The target is a STAS/SEC14 domain-containing protein from Hymenobacter, possibly just one domain of it. The site is mostly helical, with acidic, hydrophobic and arginine side chains close together.

Target sequence: MLLNVNTDPKDNSTCTLLYNEDEQWLTTVWKGYVDPLEAREGAEAYLLYAVQQPCALLLNDNSGLRGPWFDSLDWLNDVWAPQARRMGLRYVAHIIQADRHDDTISSHPLQQLPFELQIFREVEEAKQWLRQCRRQTT

Starting antibody Fv: VH: EVKLLESGGGLVQPGGSQKLSCAASGFTFSDYIMSWVRQAPGKGLEWIGEIFPDDGSTNYTPSLKDKFIISRDNAKNTLYLQMSKVRSEDTALYYCARTDKLKMLYWGQGTTLTVSS VL: DIVMTQAAFSNPVTLGTSASISCRSSKSLTLLNKIDLLYWYLQKPGQSPQLLIYQNSILASGVPDRFSSSGSGTDFTLRISRVEAEDVGVYYCAQNLRDPLTFGGGTKLEIK

Numbering is sequential along each chain, and residues not marked heavy or light are the target's. All structures and outcomes are computed rather than measured, so real binding may differ. Each variant is compared with the incumbent, the best design so far.

Q: If we make light I35M and S57K, do we lose predicted affinity?

A: No, we gain it, and this variant becomes the incumbent. Light Met35 rests on Leu48 as isoleucine did, while light position 57 stays off the target. Elsewhere, heavy Lys101 gains a hydrogen bond to the Val51 backbone, light Leu32 reaches target Leu37, and the light Asn33 backbone bonds to Glu44. Neither mutation can be credited alone.

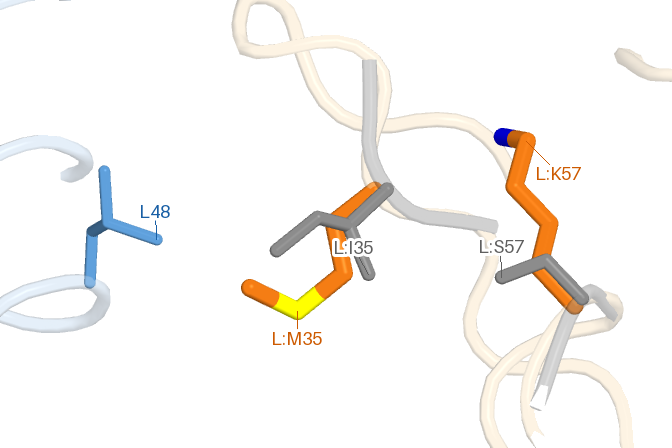
Light I35M and S57K with target Leu48; close-ups show old side chains in gray, new ones in orange and target residues in blue. Only one of the repeated predictions is pictured each time, with dashes for its possible hydrogen bonds; the text counts only contacts that most of the models share.

Q: What's the verdict on light L32N, L97A and R98P?

A: Unfavourable, with much weaker predicted binding. Light Asn32 keeps Glu41 and the backbone bond to Glu44 but loses leucine's wider packing. Light Ala97 lets go of Val79, and light Pro98 gives up both Val79 and the Asp78 salt bridge. Uncovering hydrophobic Val79 is a plausible cost.

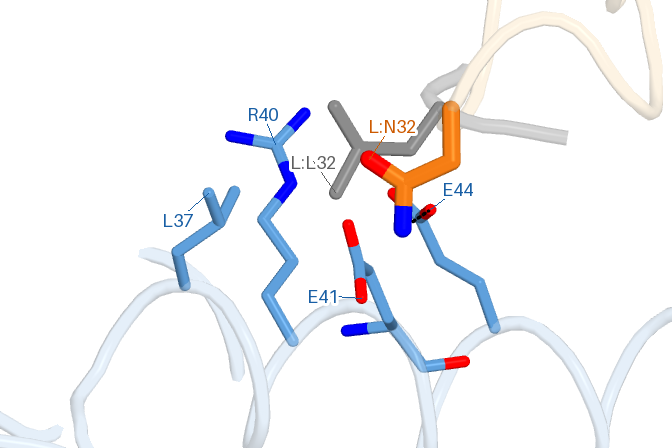
Light L32N with target Leu37, Arg40, Glu41 and Glu44.

Q: Are heavy S57K, heavy N59E and light T30Q together harmful or helpful to the modelled complex?

A: Very harmful. The original residues only graze arginines. Now heavy Lys57 bonds to the Leu113 backbone and meets Pro114, heavy Glu59 brushes Pro114, and light Gln30 has no lasting contact. These new partners may signal a shifted pose.

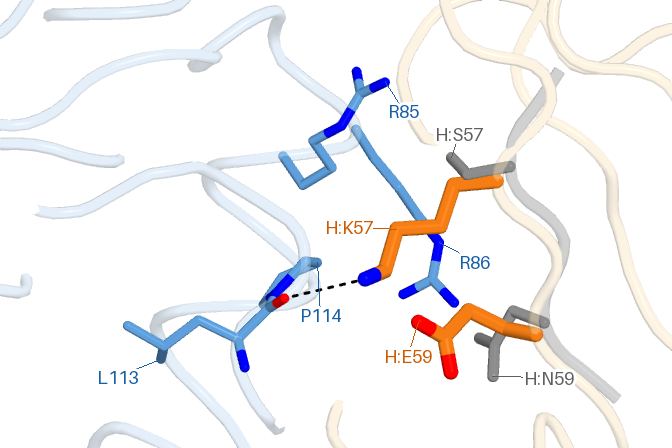
Heavy S57K and N59E with Arg85, Arg86, Leu113 and Pro114.

Q: Is heavy D55R, S57F and K101F a gain, a loss or neutral for predicted binding?

A: A large loss. Heavy Arg55 trades the Arg85 salt bridge for packing against Glu116, and heavy Phe57 meets Gln112 and Pro114. Heavy Phe101 lies against Pro54 and Met87 but drops the Val51 hydrogen bond. Placing positive charge near Arg85 probably contributes.

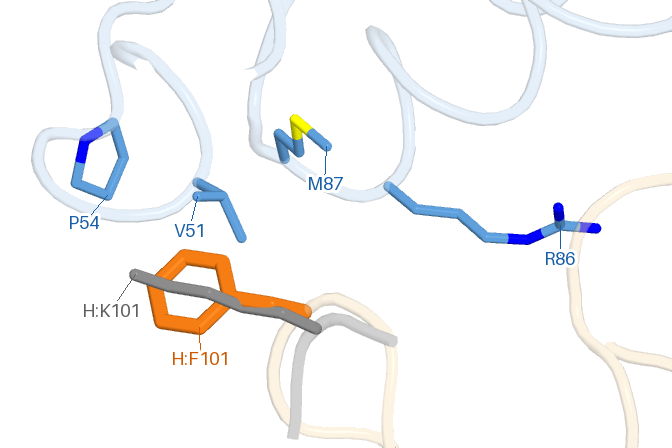
Heavy K101F with Val51, Pro54, Arg86 and Met87.

Q: After light L32A, N33P and L59R, does predicted binding go down?

A: No, it goes up, making this the incumbent. Light Ala32 sits against Glu44 and Leu48, giving up leucine's broader reach and backbone bond. Light Pro33 packs against Glu44 in place of a backbone bond, and light position 59 remains out of contact. Light Leu31 moves from Glu44 to Leu47 and Gln83, while heavy Leu102 gains Val51 as heavy Lys101 releases it. A smaller side chain and a rigid proline may let CDR-L1 settle more snugly.

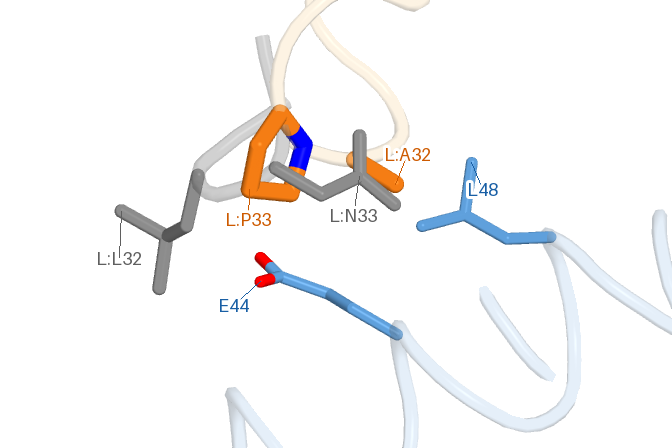
Light L32A and N33P with Glu44 and Leu48, the old binder laid onto the new pose.

Q: Which is predicted to bind more tightly, light R98M with D99N or the incumbent?

A: Neither, so the incumbent stays. Light Met98 replaces the Asp78 salt bridge with packing and still covers Val79. Light Asn99 turns the Arg86 salt bridge into a hydrogen bond. These charges look dispensable when the contacts survive.

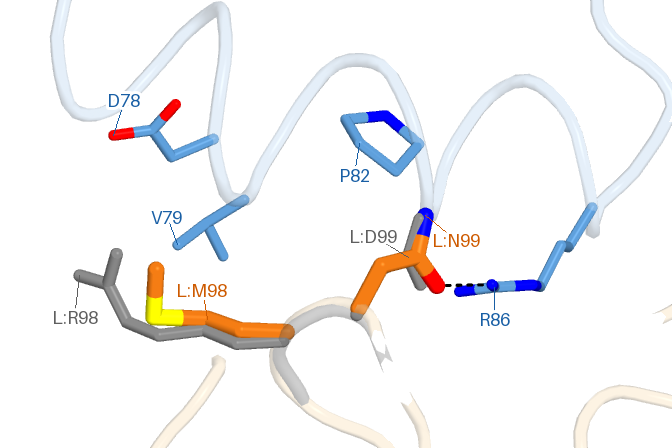
Light R98M and D99N with Asp78, Val79, Pro82 and Arg86.

Q: If we make heavy T99M, light L37M and light L101H, do we lose predicted affinity?

A: No, it is roughly kept. Heavy position 99 is off the target either way. Light Met37 loosens leucine's contact with Gln83, and light His101 just reaches Arg86, which leucine did not.

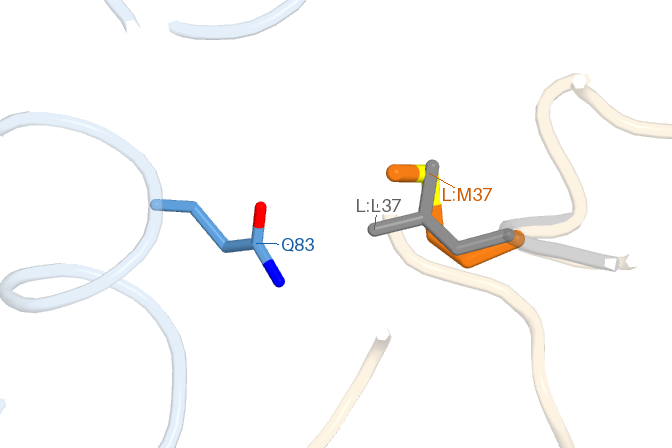
Light L37M with Gln83.

Q: What's the verdict on light L37M, R98M and D99N?

A: Neutral, with predicted binding about unchanged. Light Met37 only skims Gln83, and light Met98 covers Asp78 and Val79. Hydrogen bonds to Arg86 from light Asn99 and, newly, light Asn96 may help offset the lost salt bridges.

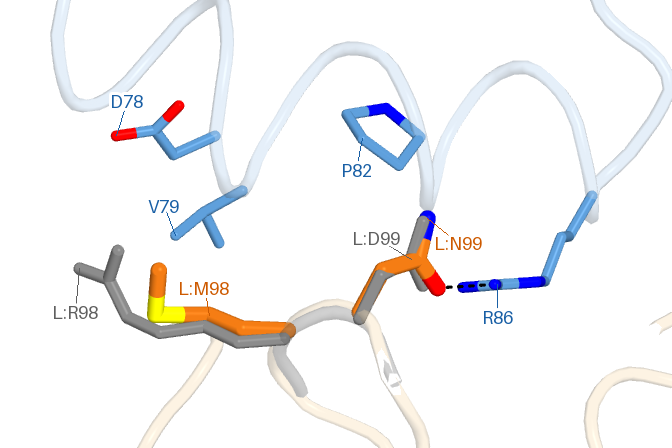
Light R98M and D99N with Asp78, Val79, Pro82 and Arg86.

Q: Is heavy D55Q with light A32F harmful or helpful to the modelled complex?

A: Very harmful. Heavy Gln55 loses the Arg85 salt bridge and merely brushes Arg90. Light Phe32 leaves Leu48 for Glu41 and bonds to Glu44 through its backbone. Light Leu31 returns to Glu44, light Pro33 loses it, and light Leu31 and Leu37 both leave Gln83. The missing charge, the bulky ring or both could be responsible.

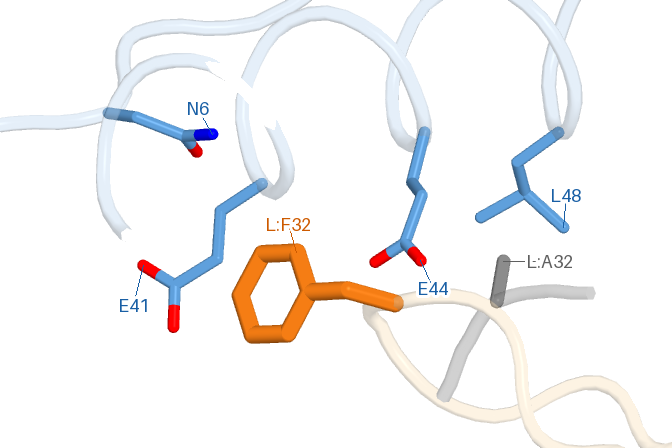
Light A32F with Asn6, Glu41, Glu44 and Leu48.

Q: Is heavy K101N with light R98M a gain, a loss or neutral for predicted binding?

A: Neutral. Heavy Lys101 bonds to the Gln52 backbone in the incumbent, and asparagine bonds to that of Val51 instead. Light Met98 loses Asp78 but keeps Val79, suggesting that its long hydrophobic side chain is enough.

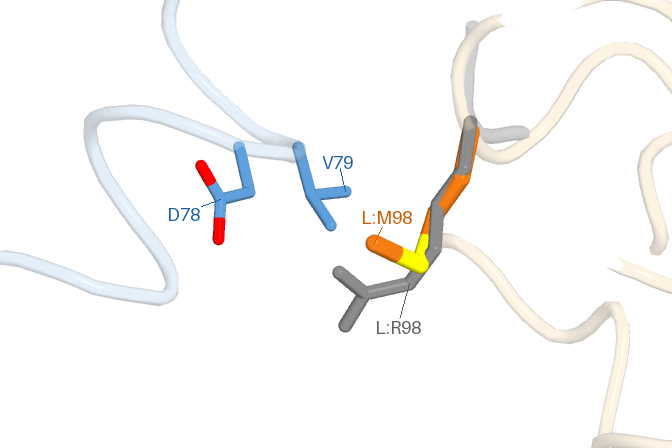
Light R98M with Asp78 and Val79.

Q: After light L37M and L101H, does predicted binding go down?

A: No, it stays about level. Light His101 adds a hydrogen bond to Arg86, while light Met37 slackens the contact with Gln83. The effects may cancel, or both may be small.

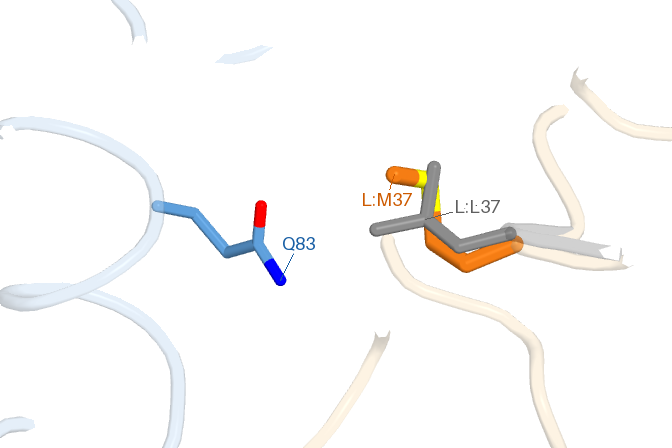
Light L37M with Gln83.

Q: Which is predicted to bind more tightly, light P33A with L97F or the incumbent?

A: The incumbent. Light Ala33 has little of proline's contact with Glu44, though light Phe97 keeps leucine's Val79 packing and backbone bond to Gln83. Heavy Leu102 loses Val51, and light Leu31 and Leu37 lose Gln83. A looser loop or a bulkier ring could disturb the fit.

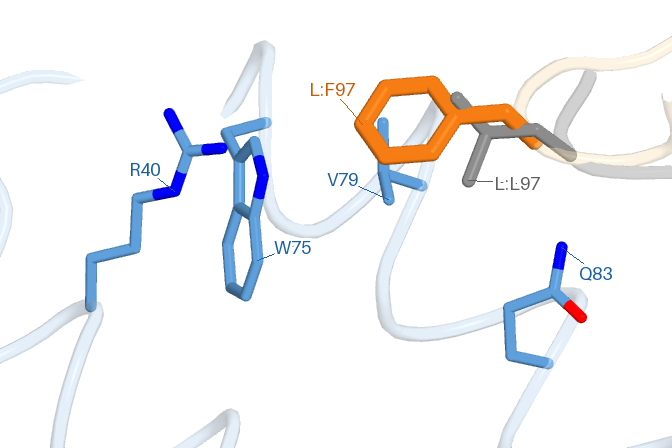
Light L97F with Arg40, Trp75, Val79 and Gln83.

Q: If we make heavy F52M, heavy D54S and light L97F, do we lose predicted affinity?

A: Yes, it falls sharply. Heavy Met52 hardly meets Arg85 and Arg86, where phenylalanine packed. Heavy Ser54 hydrogen-bonds to Arg85 and touches Arg90 but cannot form aspartate's salt bridges with them. Light Phe97 retains its contacts, while heavy Leu102 loses Met87. The weakened hold on the arginines is a likely cause.

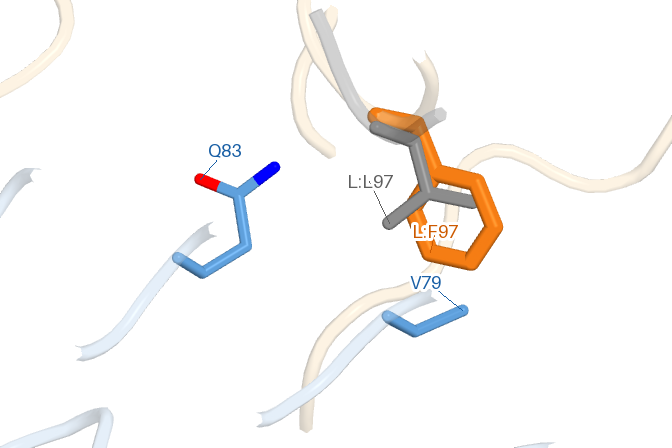
Light L97F with Val79 and Gln83.

Q: What's the verdict on heavy K101N with light L101H?

A: Neutral, with little change in predicted binding. Heavy Asn101 again moves the hydrogen bond from the backbone of Gln52 to that of Val51. Light His101 gains a bond to Arg86, but light Leu37 slips off Gln83.

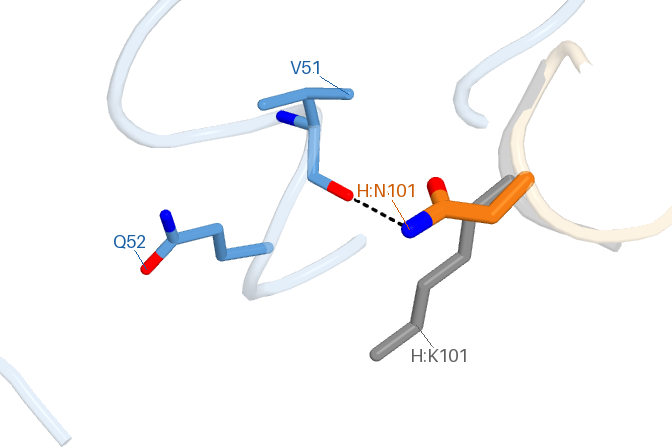
Heavy K101N with Val51 and Gln52.

The best design overall carries light I35M, S57K, L32A, N33P and L59R. It is predicted to bind better than the start, with a confidently modelled interface.

Final sequence: VH: EVKLLESGGGLVQPGGSQKLSCAASGFTFSDYIMSWVRQAPGKGLEWIGEIFPDDGSTNYTPSLKDKFIISRDNAKNTLYLQMSKVRSEDTALYYCARTDKLKMLYWGQGTTLTVSS VL: DIVMTQAAFSNPVTLGTSASISCRSSKSLTLAPKMDLLYWYLQKPGQSPQLLIYQNKIRASGVPDRFSSSGSGTDFTLRISRVEAEDVGVYYCAQNLRDPLTFGGGTKLEIK

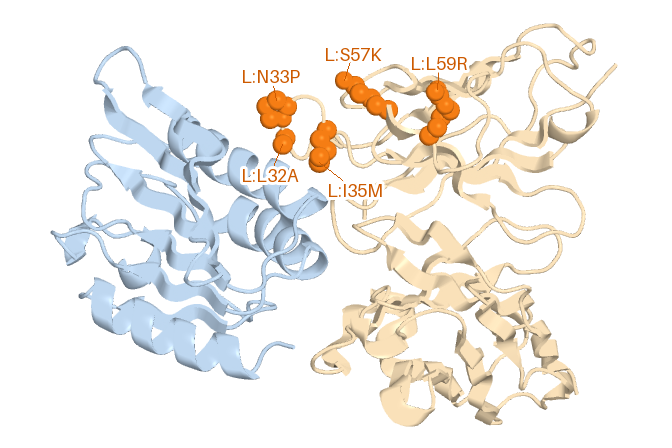
The whole final complex, target pale blue and binder pale orange, with side chains that differ from the start as orange spheres.

The predictions favor acidic heavy Asp54, Asp55 and Glu50, with aromatic heavy Phe52, against Arg85, Arg86 and Arg90. They also favor a close-fitting CDR-L1, with light Leu31 on Leu47 and Gln83, and compact light Ala32 and Pro33 plus flexible light Met35 along Glu44 and Leu48. Heavy Leu102 covers Val51 and Met87, while light Leu97 and a long side chain at light 98 cover Val79. Charge appears optional at light 98 and 99, and either lysine or asparagine serves as a hydrogen-bond donor at heavy 101.

Changes to avoid include removing the CDR-H2 acids, uncovering Val79, enlarging heavy 57, and placing phenylalanine at light 32 or 97. Each appears only alongside other mutations, so its individual cost remains an inference.